Fitting a nanobody to a bacterial DUF2442 protein

The site on this bacterial DUF2442 domain-containing protein poses a mixed chemical problem. Its strands carry greasy side chains among positively charged ones, and a nearby loop adds acidic groups. A binder has to cover the nonpolar parts while making up for the water it strips from the polar ones.

The target sequence is: MYEIDGILYAGKPADMIKVTGVKTLQNYQLLLTFSTGERKLYDVRHLLDLPVFQPLKDKSTFDNVHLDFDTVTWCNGDIDIAPETLYSDSVAITEVKEA

The starting nanobody is: EVQLVESGGGLVQPGGSLRLSCAASGFTISNYDMAWFRQAPGKEREFVAESLSSGSTFYGASVVGRFTMSRDDSKNTVYLQMNSLRAEDTAVYYCAADPSNNPYGPFKYWGQGTLVTVSS

Every structure and outcome described here is a computed prediction, not a measurement. Residues are numbered sequentially along each chain, without an antibody numbering scheme.

In the starting model, the nanobody's CDR2 loop lies along the target from Ile93 to Val96, while CDR3 meets the strand from Val22 to Leu25 and a patch around His66. CDR1 and the framework also touch the target. Each mutant is built on and compared with the baseline, meaning the best design so far.

The first mutant combines P103K and Y104L in CDR3. Pro103 makes a backbone hydrogen bond with target Val22, and Tyr104 rests against target Val22, Val65, His66 and Leu67. The pair scores above the starting design and becomes the baseline. Lys103 keeps the backbone bond, Leu104 keeps all of the tyrosine's partners but Val65, and binder residues 104 to 106 gain backbone hydrogen bonds to target Lys23. The loop may settle better around that lysine, though neither mutation can be credited alone.

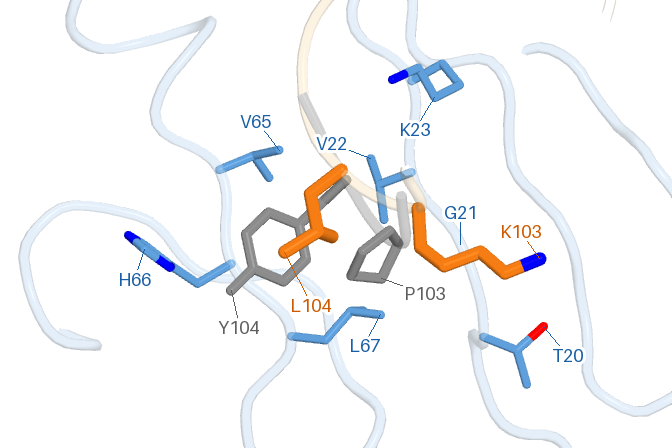
P103K and Y104L near target Val22, Lys23, His66 and Leu67, with old side chains in gray, new ones in orange and target residues in blue. Only one of the repeated predictions is pictured each time, with dashes for its possible hydrogen bonds; the description keeps to bonds found in a majority of the models.

F58W changes a CDR2 phenylalanine that lies against target Arg39, Ile93, Thr94 and Glu95. This mutant scores above the baseline and is carried forward. Trp58 touches the same residues, and binder Leu52 now reaches Arg39. The larger ring probably covers this surface more fully, including the nonpolar stems of the charged side chains.

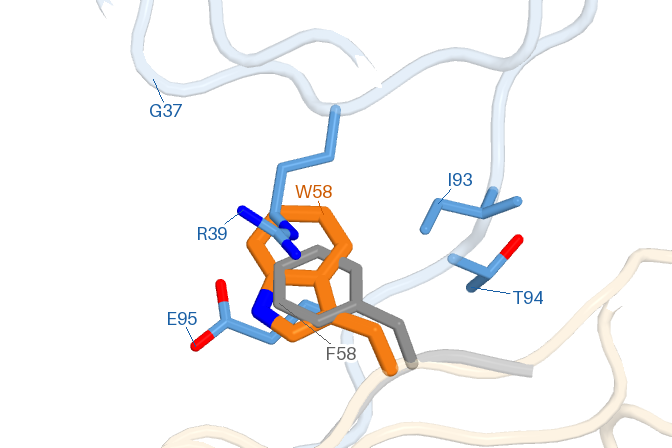
F58W beside target Arg39, Ile93, Thr94 and Glu95.

Next come Y59K in CDR2 and G105T in CDR3. Tyr59 leans on target Val96 and shares a backbone bond with Thr94, while Gly105 uses its backbone to bond with target Val22, Lys23 and Thr24. The result scores far below the baseline and is dropped. Lys59 keeps its contacts and adds a salt bridge to target Glu98, but Thr105 only grazes the strand, and both its neighbours lose their bonds to Lys23. A branched side chain may not fit where glycine sat, although the two mutations are not tested separately.

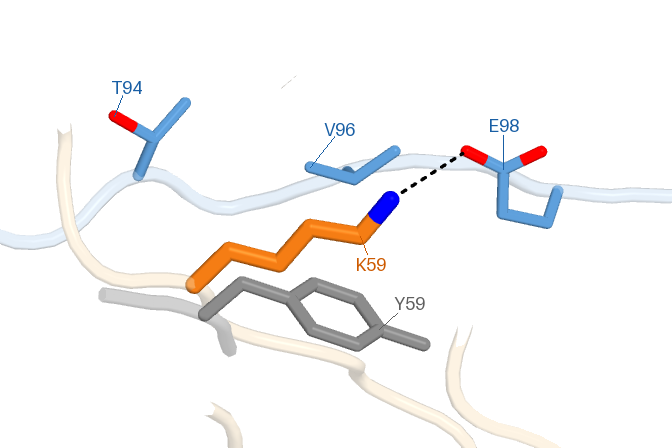
Y59K with target Thr94, Val96 and Glu98.

T57P, D98Y and L104A arrive together. In CDR2, Thr57 bonds to the backbone of target Val96. In CDR3, Asp98 forms a salt bridge with target Lys23, and Leu104 bonds to that lysine while touching His66 and Leu67. Scoring above the baseline, this triple mutant replaces it. Pro57 retains the backbone bond, Ala104 sits against target Val65 and His66, and Tyr98 lies along Lys23, which gains salt bridges with binder Asp33 and Glu50. A few contacts go, including the bond from binder Gly105 to Lys23. The lysine may benefit from aromatic cover while other acids balance its charge, but the gain belongs to the set as a whole.

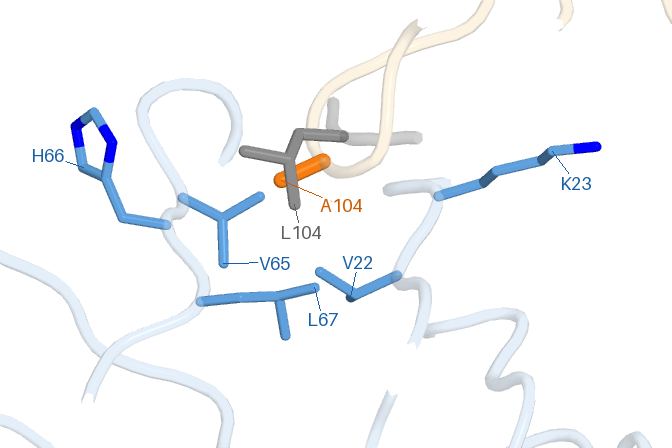
L104A among target Val22, Lys23, Val65, His66 and Leu67.

P57H replaces the new proline, whose contact is the backbone bond to target Val96. The mutant scores about level with the baseline, so proline stays. His57 makes the same bond, while binder Leu52 regains target Arg39 and binder Ser56 loses its packing against Glu95 and Lys97. A main-chain contact plausibly depends little on the side chain attached.

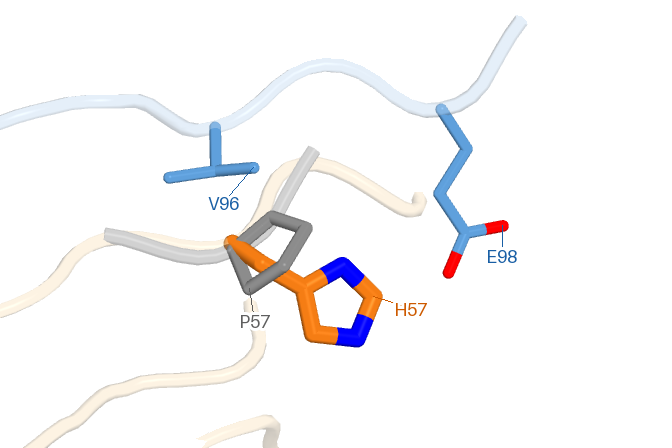
P57H near target Val96 and Glu98.

Another mutant joins E50P, P57N and Y98G. Glu50 in CDR2 pairs with both Lys23 and Arg39 of the target, Pro57 holds the Val96 backbone, and Tyr98 covers Lys23. It scores far below the baseline and is discarded. The prediction cannot place the nanobody reliably, so there are no new contacts to read. Removing two partners of Lys23 could be responsible, as could a proline distorting the strand at the base of CDR2.

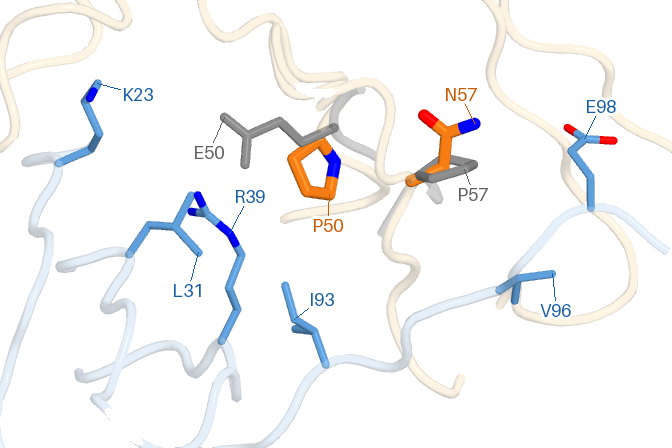
E50P and P57N with target Lys23, Leu31, Arg39, Ile93 and Val96.

P57K puts a positive charge on the residue that bonds to the backbone of target Val96. It scores about the same as the baseline and is not kept. Lys57 preserves that bond and forms a salt bridge with target Glu98. An exposed ion pair often earns little beyond its cost in lost water and flexibility, which may be the case here.

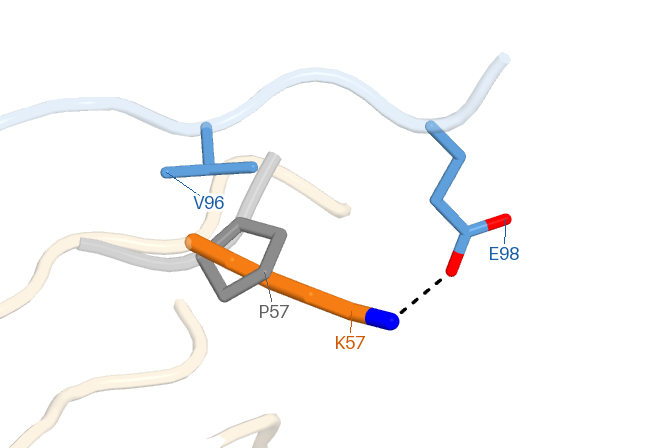
P57K alongside target Val96 and Glu98.

P57T and W58L alter adjacent CDR2 residues, the proline bonded to target Val96 and the tryptophan spanning Arg39, Ile93, Thr94 and Glu95. Together they score below the baseline, which stands. Thr57 keeps the backbone bond and adds a hydrogen bond to target Glu98, but Leu58 no longer reaches Ile93 or Thr94. Since position 57 tolerates other side chains, loss of the broad ring is the likelier cause.

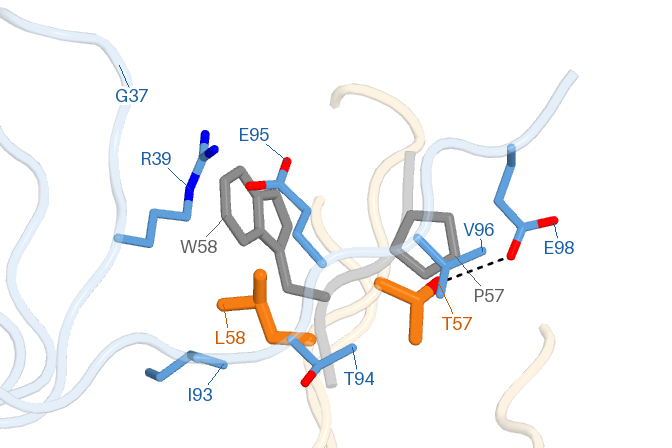
P57T and W58L with target Arg39, Ile93, Thr94, Glu95, Val96 and Glu98.

In CDR3, A104K is paired with F107N. Ala104 touches target Val65 and His66, and Phe107 lies over target Lys23 and Leu25. This combination scores far below the baseline and is set aside. The nanobody shifts on the target, leaving Lys104 without a lasting partner, while Asn107 hydrogen bonds to target Val22 and Thr24. Farther away, binder Phe47 loses target Leu41, and Pro57 loses its bond to Val96. The new polar contacts apparently do not repay the lost nonpolar fit, though either mutation could drive the shift.

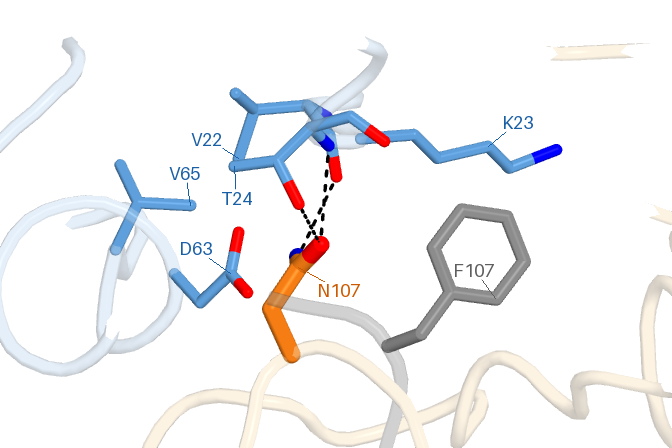
F107N near target Val22, Lys23, Thr24 and Val65, with the old binder laid onto the new pose.

P106A removes a CDR3 proline ring that rests against target Asp63. The two designs score about alike, and the baseline is unchanged. Ala106 touches the same aspartate, suggesting that the loop can hold its shape without proline's rigidity.

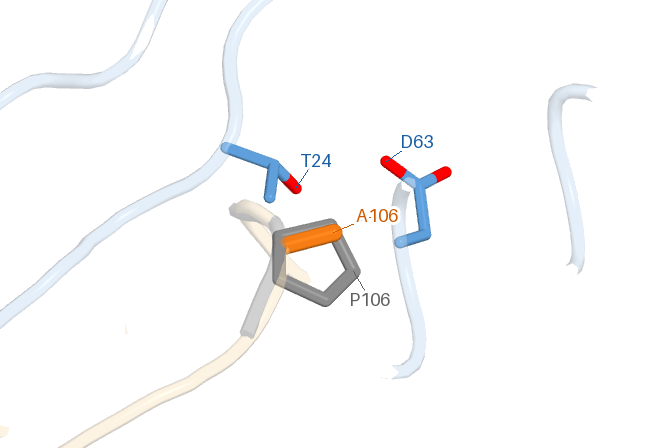
P106A beside target Thr24 and Asp63.

A104G deletes the methyl group from the residue touching target Val65 and His66. It scores on a par with the baseline and is not adopted. Gly104 only brushes the target, and binder Lys103 and Gly105 lose their backbone bonds to Val22. Added packing, of binder Asp33 against target Lys23 and binder Leu52 against Arg39, may compensate, but the contacts do not clearly explain the tie.

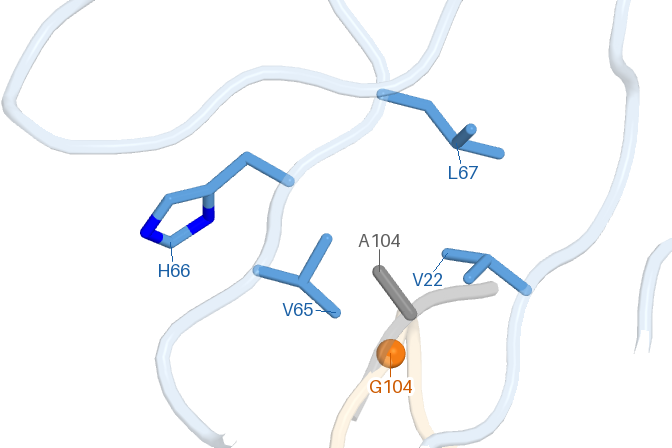
A104G with target Val22, Val65, His66 and Leu67.

A104V instead enlarges that alanine beside target Val65 and His66. The mutant scores neither clearly above nor below the baseline, so alanine remains. Val104 extends its reach to target Val22 and Leu67. With glycine, alanine and valine faring alike, side-chain packing at this patch seems to contribute little.

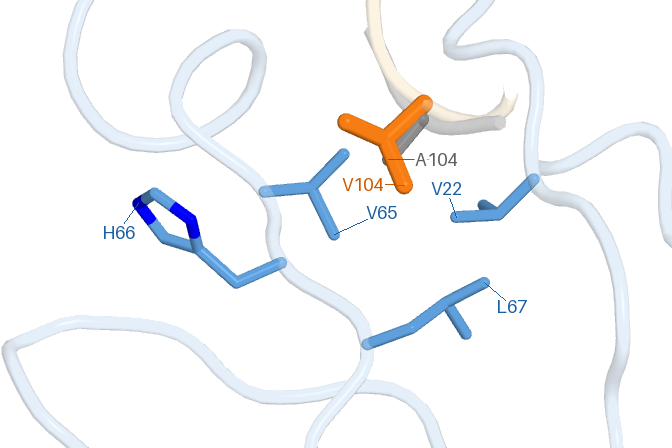
A104V with target Val22, Val65, His66 and Leu67.

P106R swaps the proline next to target Asp63 for a long, positively charged residue. This scores roughly even with the baseline and is left behind. Arg106 touches the aspartate without forming a salt bridge, so its charged tip may simply stay in water.

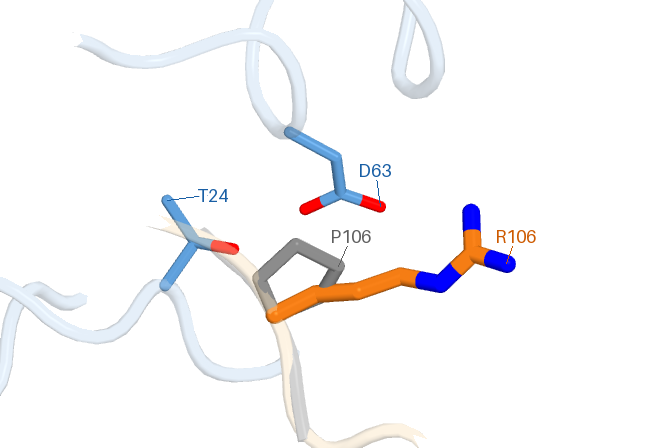
P106R near target Thr24 and Asp63.

F107L trades the ring lying over target Lys23 and Leu25 for a smaller aliphatic group. It scores below the baseline, and phenylalanine is retained. Leu107 still meets Leu25 and gains a backbone bond with target Thr24, but loses contact with Lys23. Being greasy is apparently not enough, and the ring's breadth probably lets it cover both residues.

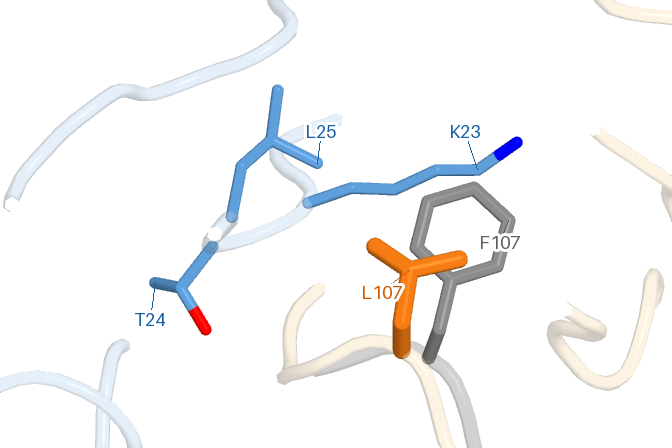
F107L with target Lys23, Thr24 and Leu25.

E50N turns the glutamate that bridges target Lys23 and Arg39 into a shorter, neutral amide. The mutant scores below the baseline and is dropped. Both salt bridges disappear, leaving Asn50 only faint contact with target Leu31. The position likely needs charge, reach or both.

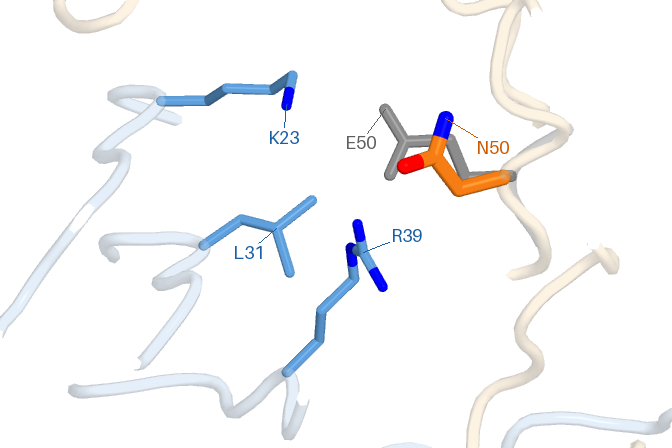
E50N among target Lys23, Leu31 and Arg39.

E50G takes away the whole side chain between target Lys23 and Arg39. This one scores far below the baseline, so Glu50 stays. Gly50 makes no consistent contact with the target. Beyond losing the salt bridges, glycine may leave a gap and loosen the strand, which would explain why it fares worse than asparagine.

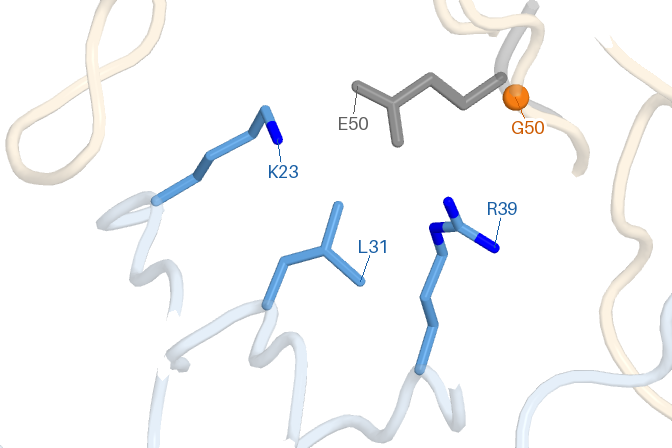
E50G among target Lys23, Leu31 and Arg39.

The best design overall is the fourth mutant, which carries T57P, F58W, D98Y, P103K and Y104A relative to the start. It scores far above the starting nanobody, and its interface is predicted with confidence.

Its sequence is: EVQLVESGGGLVQPGGSLRLSCAASGFTISNYDMAWFRQAPGKEREFVAESLSSGSPWYGASVVGRFTMSRDDSKNTVYLQMNSLRAEDTAVYYCAAYPSNNKAGPFKYWGQGTLVTVSS

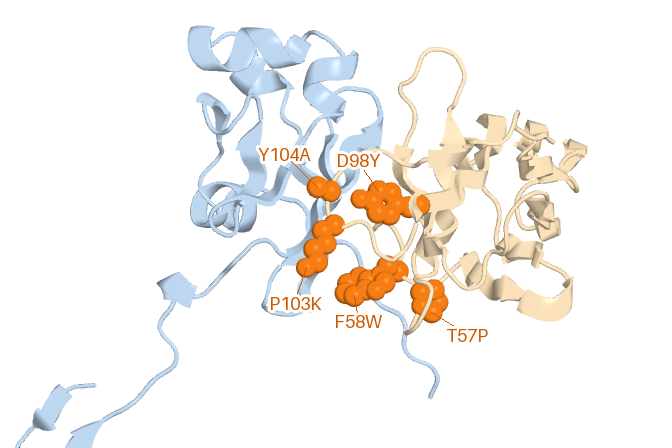
The whole final complex, with the target in pale blue, the binder in pale orange and side chains that differ from the start as orange spheres.

The predictions favor a binder that gives target Lys23 and Arg39 both opposite charges and aromatic cover. On the binder, that means glutamate at 50 to reach both, supported by Asp33, with tryptophan at 58 spanning Arg39 and the target's Ile93 loop, and phenylalanine at 107 covering Lys23 and Leu25. Binder Tyr98 fits this pattern, although its contribution is never isolated. Framework Phe37 and Phe47, which are never mutated, cover the target's Leu25, Leu31, Leu41 and Ile93.

Backbone hydrogen bonds from binder positions 57, 59, 103 and 105 line the modelled interface, and glycine looks the safer choice at 105. Positions 57 and 106 accept varied side chains, and 104 accepts several small ones, while positive charges placed near target Glu98 or Asp63 bring no predicted gain. The changes to avoid are those that shorten and neutralize Glu50, shrink the rings at 58 and 107, or risk crowding CDR3 where its backbone meets the target's strand.